Substitutions in an antibody Fv against quinol monooxygenase YgiN

The binder covers a surface of quinol monooxygenase YgiN, from Roseateles, where a partly acidic loop lies beside strands bearing aromatic and charged side chains. All structures and outcomes here are computed, and none has been confirmed by experiment.

Target sequence: MSEPAEVELYVYYKLAGAQRQAALAAFAAACQGLSEPRPRLLLRQDEDPATALETWMEIHTGPRAEQTEAALATALAPFVQGGQRHIERFVPLSPLTSA

Starting design: VH: EVQLVQSGAEVKKPGASVKVSCKASGYTFTEAVFHWVRQAPGQGLEWIGYIRLNKGEITYRRKFQGRVTMTADTSTSTVYMELSSLRSEDTAVYYCARYVVSGDNYPQIYWGQGTLVTVSS VL: DVQVTQSPSSLSASVGDRVTITCRSSQSLYWFFGDYFLSWYLHKPGKAPQLLIYEASNRASGVPDRFSGSGSGTDFTLTISSLQPEDFATYYCQQTREFPLTFGQGTKVEIK

A model of the two together, with the target as the first chain:
């Protein structure tokens, strides 16, 4: 491989609906200090049926994905329920980096 | 500490209604999700439904649809389950349960002590 | 509705035995990235049910290490590695992936 593929981080966690607005504010504030591309924020359409917790997904891409993930981990730590952020690591599969 | 205290045992005739109360203390009431579960004598656990207070969302198991009503009174921090058109098969211990989602102890679920409802002629 | 079926319906065991209970779901309980919405409860007469395992494999707070959960998709297992006197009870699995939240029929673990 002539250069390593950039890792993309798919991060999910649960939070209480009552904290949504405060958590969005913290996310936005943390993003003010970040380089492009900034992380995407997604809401899973269905809630945890037993607890009614929301599930958020952050998608971190680009050469600074690990740095942007670390920033959001810090900013959103007060809101994450039921444990830690779950992180899945991917690299692009399309024909971008093969020699 | 979260506590759920249920109303006392009831004896009812077939065709009557029963309204079981579940008073919550110790945690933010309006963000709670409350489940109702019953166990008939010699039978397993059976989920009846749930009420989500902050959105006013209610879901009943289909077999109870039309006979069960779940309500809440925020001023007394109490949820209710009313079951109508009672039959002998509705004889059971009825439980309320609440998930508490805070701190490092996810998930915690708190249960009421149970309410025995006996339906007999 | 999603049905969950337990096996066996009952078993007899001695203190110190390894006990295994299975739960099969009529549909996948997959939630997200390997998480499965299957819970295990312990229930004794006259007491409220006690949550043992959530999301197939996570022990609830205060639950002893001898309890473990495993499985994926539609097939799940609760294991008690060394049965203790307080573990003689009825065990239920419950799917929490979609409404209605359904319990298995129960497995009674009795003293031999």
């Amino acid at each position: 491989m002539s250069e390593p593929a950039e890792v993309e981080l798919y991060v999910y966690y649960k939070l209480a609906g009552a904290q949504r607005q405060a958590a969005l504010a913290a996310f936005a504030a943390a993003c003010q200090g970040l380089s492009e591309p900034r992380p995407r924020l997604l809401l899973r359409q269905d809630e945890d049926p037993a607890t009614a917790l929301e599930t958020w997904m952050e998608i971190h891409t680009g050469p600074r994905a690990e740095q942007t993930e670390a920033a959001l981990a810090t900013a959103l730590a007060p809101f994450v329920q039921g444990g830690q952020r779950h992180i899945e690591r991917f690299v692009p599969l399309s024909p971008l980096t093969s020699a | 500490e979260v506590q759920l205290v249920q109303s006392g045992a009831e004896v009812k005739k077939p065709g009557a209604s029963v309204k079981v109360s579940c008073k919550a203390s110790g945690y933010t009431f309006t963000e709670a999700v409350f489940h109702w579960v019953r166990q008939a004598p010699g039978q397993g656990l059976e989920w009846i439904g749930y009420i989500r207070l902050n959105k006013g969302e209610i879901t009943y198991r289909r077999k109870f649809q039309g006979r069960v009503t779940m309500t809440a009174d925020t001023s007394t921090s109490t949820v209710y389950m009313e079951l109508s058109s009672l039959r002998s098969e509705d004889t059971a211990v009825y439980y309320c349960a609440r998930y508490v989602v805070s701190g490092d102890n996810y998930p915690q679920i708190y249960w009421g002590q149970g309410t025995l409802v006996t339906v007999s002629s | 509705d999603v049905q969950v079926t337990q096996s066996p319906s009952s078993l007899s065991a001695s203190v110190g035995d390894r006990v295994t209970i299975t739960c099969r779901s009529s549909q996948s309980l997959y939630w997200f990235f390997g998480d499965y919405f299957l819970s295990w409860y312990l229930h004794k007469p006259g007491k409220a049910p006690q949550l043992l395992i959530y999301e197939a494999s996570n022990r609830a707070s205060g639950v002893p290490d001898r309890f473990s959960g495993s499985g994926s998709g539609t097939d799940f297992t609760l294991t008690i590695s060394s049965l203790q006197p307080e573990d003689f009870a009825t065990y239920y699995c419950q799917q929490t992936r979609e409404f209605p939240l359904t319990f298995g029929q129960g497995t009674k673990v009795e003293i031999k």

Numbering is sequential along each chain. Binder residues are marked VH or VL, and unmarked residues belong to YgiN. Each trial is compared with the parent, the best design so far.

Trial 1. How does changing VL tryptophan 31 to tyrosine affect affinity? Prediction: The variant closely matches the parent, which is kept. In CDR-L1, tryptophan lies against Arg44, Asp46, Glu47 and Asp48. Tyrosine touches Lys14 and Arg44 and hydrogen bonds to Thr55, perhaps offsetting the lost loop contacts.

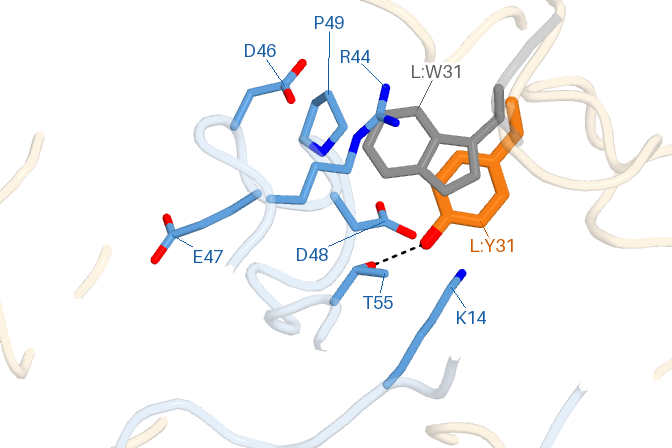
VL tryptophan 31 to tyrosine near Lys14, Arg44 and Thr55, with the old side chain gray, the new one orange and target residues blue. Each close-up shows one of several predicted models, with close polar atoms joined by dashes; the text counts only contacts that most of the models share.

Trial 2. For binding, is VL aspartate 35 to glutamate an upgrade or a downgrade? Prediction: An upgrade, and it is carried forward. This CDR-L1 aspartate only grazes Tyr12, whereas glutamate forms a salt bridge with Lys14. The extra methylene probably brings the negative charge within reach.

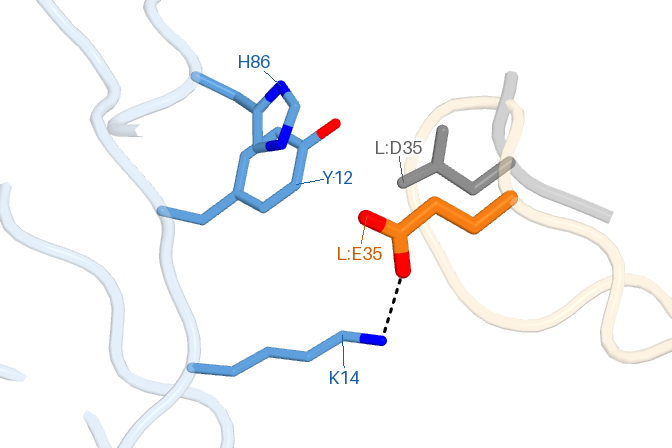
VL aspartate 35 to glutamate, with Tyr12, Lys14 and His86.

Trial 3. Does VH arginine 52 to asparagine strengthen binding? Prediction: No, binding stays about the same, and the parent stands. This CDR-H2 position gives up a salt bridge with Glu47 and packing against Ala52. New contacts elsewhere, including VH Lys55 against Glu47, may compensate.

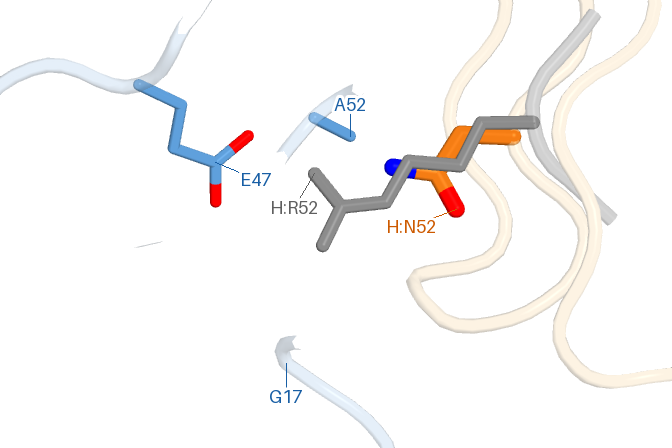
VH arginine 52 to asparagine, with Gly17, Glu47 and Ala52.

Trial 4. Which way does binding move with VL tryptophan 31 to threonine? Prediction: Downward. Threonine only brushes Arg44, losing the tryptophan's broad packing, and the binder shifts on the target. Since tyrosine is tolerated here, a large aromatic ring seems to matter.

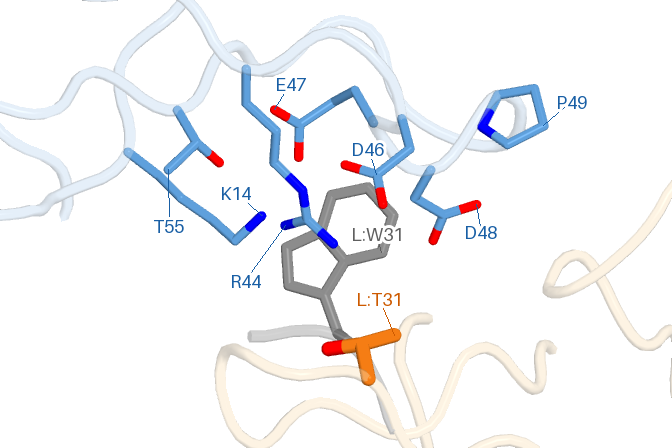
VL tryptophan 31 to threonine, with Arg44 and Asp46 through Pro49.

Trial 5. True or false: VH valine 33 to leucine costs some binding. Prediction: False; binding is retained at about the same level, and the parent stays. In CDR-H1, valine skims Ala50, Thr51 and Ala52. The longer leucine rests against Ala52, apparently adding little.

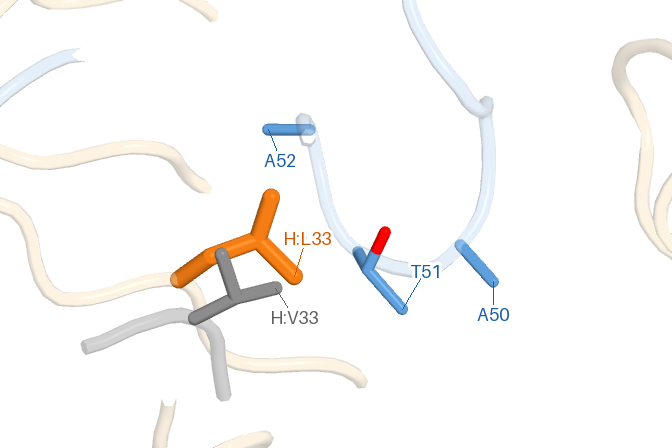
VH valine 33 to leucine, with Ala50, Thr51 and Ala52.

Trial 6. Is VH tyrosine 99 to glutamine favorable for binding? Prediction: No, strongly unfavorable. The CDR-H3 tyrosine sits against Ala50 and Thr51, and with glutamine the binder cannot be placed reliably. A flexible polar chain may be a poor replacement for the flat ring.

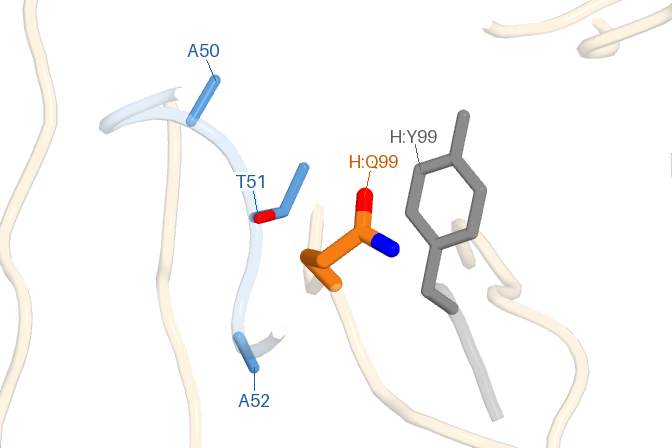
VH tyrosine 99 to glutamine, with Ala50, Thr51 and Ala52.

Trial 7. How does affinity compare after changing VH tyrosine 99 to arginine? Prediction: It falls far short of the parent's. No dependable bound arrangement emerges, so the new contacts are unknown. Arginine is large, but its charge probably suits the small, neutral Ala50 and Thr51 poorly.

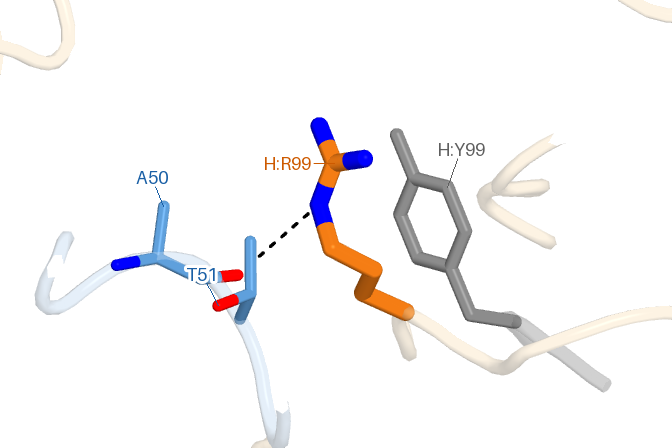
VH tyrosine 99 to arginine, with Ala50 and Thr51.

Trial 8. Is VH tyrosine 99 to threonine an upgrade or a downgrade for binding? Prediction: A large downgrade, again leaving the binder's placement uncertain. Threonine keeps a hydroxyl but lacks the ring's reach toward Ala50 and Thr51. Together, these replacements suggest that aromatic packing matters here.

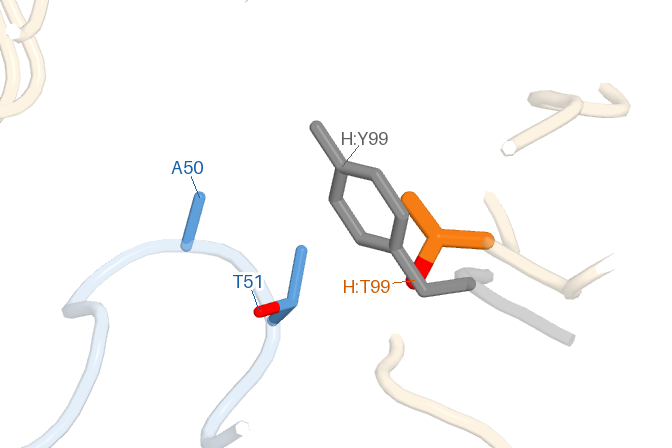
VH tyrosine 99 to threonine, overlaid on the parent's pose, with Ala50 and Thr51.

Trial 9. Does VL phenylalanine 37 to valine strengthen binding? Prediction: Yes, and the variant becomes the parent. In CDR-L1, phenylalanine presses against Asp48 and Pro49, while valine hardly reaches the target. VL Trp31 gains packing with Lys14 and Pro49 and a hydrogen bond to Thr55, although VL Phe32 and VL Phe33 leave Met57. The smaller residue may give the tryptophan room to settle.

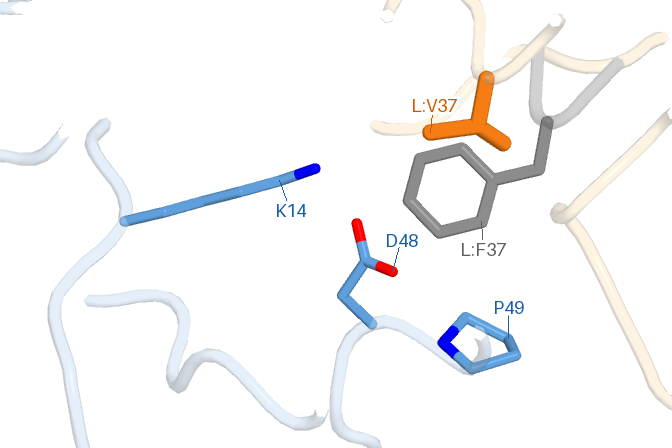
VL phenylalanine 37 to valine, with Lys14, Asp48 and Pro49.

Trial 10. In which direction does VL glutamate 35 to lysine move binding? Prediction: Sharply downward. The salt bridge with Lys14 disappears, leaving only glancing contact with Tyr12 and His86, and VL Trp31 loses Lys14 and Thr55. Lys14 probably repels the new positive charge.

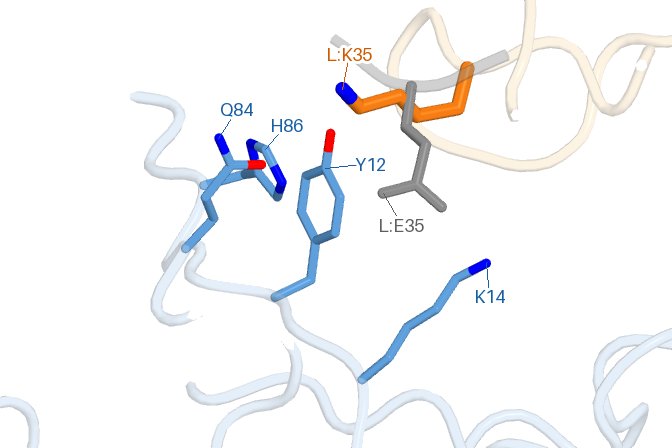
VL glutamate 35 to lysine, with Tyr12, Lys14 and His86.

Trial 11. True or false: VL glutamate 35 to arginine costs some binding. Prediction: True, and the loss is large. Arginine lies against Tyr12, but the salt bridge and the same VL Trp31 contacts are lost. Both charge reversals point to a preference for an acid facing Lys14.

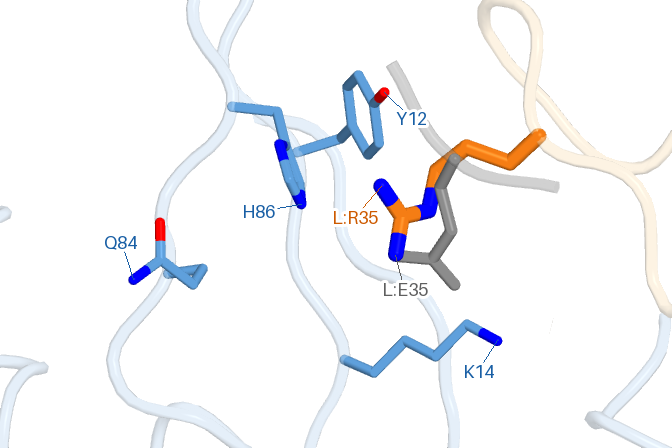
VL glutamate 35 to arginine, with Tyr12, Lys14 and His86.

Trial 12. Is VL phenylalanine 32 to leucine a favorable substitution for binding? Prediction: No, unfavorable. This CDR-L1 ring nestles among Tyr12, Tyr13, Lys14, Thr55 and His86, while leucine keeps only Tyr12. Hydrophobic character alone seems insufficient to cover these strands.

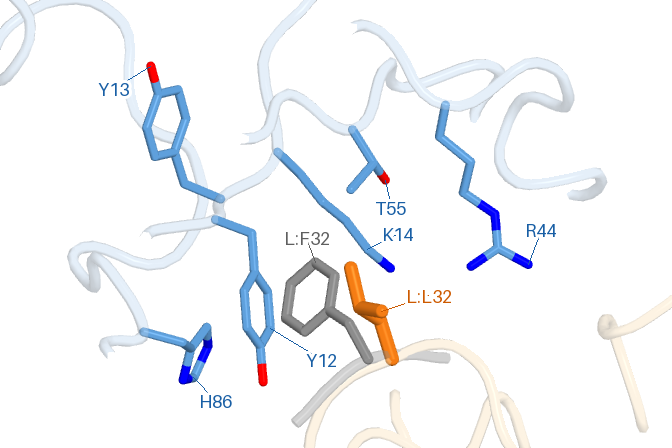
VL phenylalanine 32 to leucine, with Tyr12, Tyr13, Lys14, Thr55 and His86.

Trial 13. How does the variant with VH aspartate 104 to asparagine compare in affinity? Prediction: It outperforms the parent and replaces it. The CDR-H3 aspartate only skirts the stretch from Ala77 to Gly83. Asparagine hydrogen bonds to the Ala77 backbone, packs against Pro78 and Phe79, and pairs its own backbone with that of Gly82. Its amide can donate a hydrogen bond where a carboxylate cannot, which likely helps.

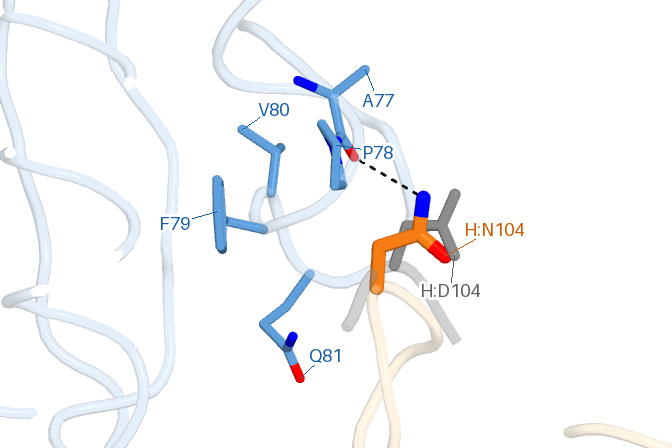
VH aspartate 104 to asparagine, with Ala77 through Gln81.

Trial 14. For binding, is VH tyrosine 50 to phenylalanine an upgrade or a downgrade? Prediction: Neither; it is a sideways move, and the parent is kept. Both rings at this CDR-H2 position scarcely meet Pro49, so the hydroxyl appears to contribute little.

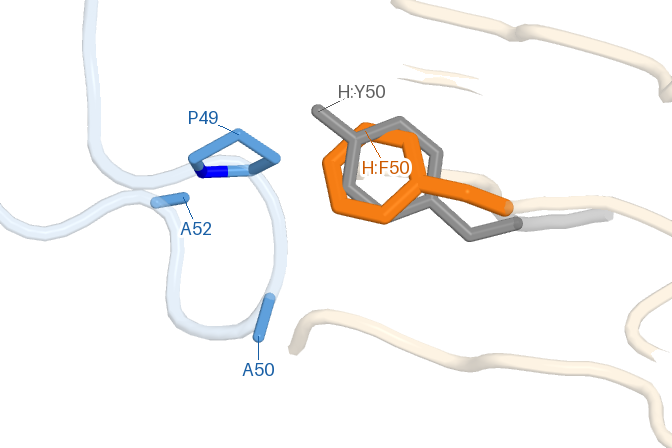
VH tyrosine 50 to phenylalanine, with Pro49, Ala50 and Ala52.

Trial 15. Does VH asparagine 104 to methionine strengthen binding? Prediction: No, binding gets weaker. Methionine rests against Ala77 and Pro78 and keeps the backbone bond with Gly82, but loses the Ala77 hydrogen bond and the Phe79 contact. This supports a role for the amide that nonpolar packing does not fill.

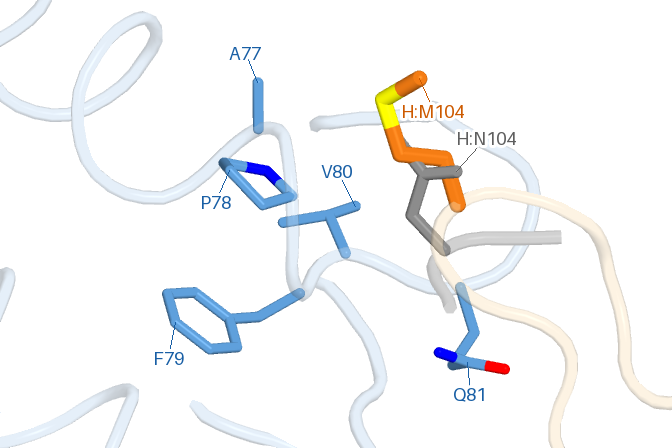
VH asparagine 104 to methionine, with Ala77 through Gln81.

Trial 16. Which way does binding move with VH asparagine 105 to glutamine? Prediction: Nowhere; it stays flat, and the parent remains. Either amide at this CDR-H3 position makes only faint contact with Gln81 and Gly82, so the added length finds no new partner.

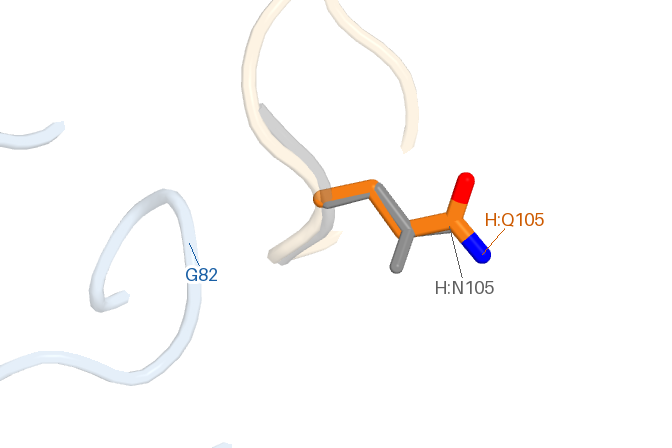
VH asparagine 105 to glutamine, with Gly82.

The best design overall combines VL aspartate 35 to glutamate, VL phenylalanine 37 to valine and VH aspartate 104 to asparagine. It is predicted to bind far better than the starting design, and its interface is modelled with confidence.

Final design: VH: EVQLVQSGAEVKKPGASVKVSCKASGYTFTEAVFHWVRQAPGQGLEWIGYIRLNKGEITYRRKFQGRVTMTADTSTSTVYMELSSLRSEDTAVYYCARYVVSGNNYPQIYWGQGTLVTVSS VL: DVQVTQSPSSLSASVGDRVTITCRSSQSLYWFFGEYVLSWYLHKPGKAPQLLIYEASNRASGVPDRFSGSGSGTDFTLTISSLQPEDFATYYCQQTREFPLTFGQGTKVEIK

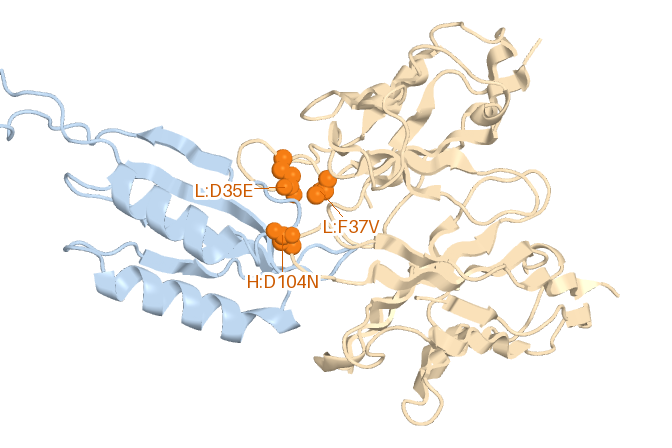
The whole final complex, with YgiN pale blue, the binder pale orange and side chains that differ from the start as orange spheres.

Against this target, the predictions favor aromatic side chains at the main packing sites: tyrosine at VH 99 against Ala50 and Thr51, phenylalanine at VL 32 across the strands, and tryptophan or tyrosine at VL 31 beside Arg44. They also favor glutamate at VL 35 to reach Lys14, asparagine at VH 104 to hydrogen bond with the Ala77 backbone, and the smaller valine over phenylalanine at VL 37. VH positions 33, 50, 52 and 105 each tolerate the one substitution tried, without clear gain.

The changes to avoid most, on these predictions, are a positive charge at VL 35 and loss of the ring at VH 99. Smaller, nonaromatic residues at VL 31 or VL 32 are also disfavored, as are aspartate and methionine at VH 104.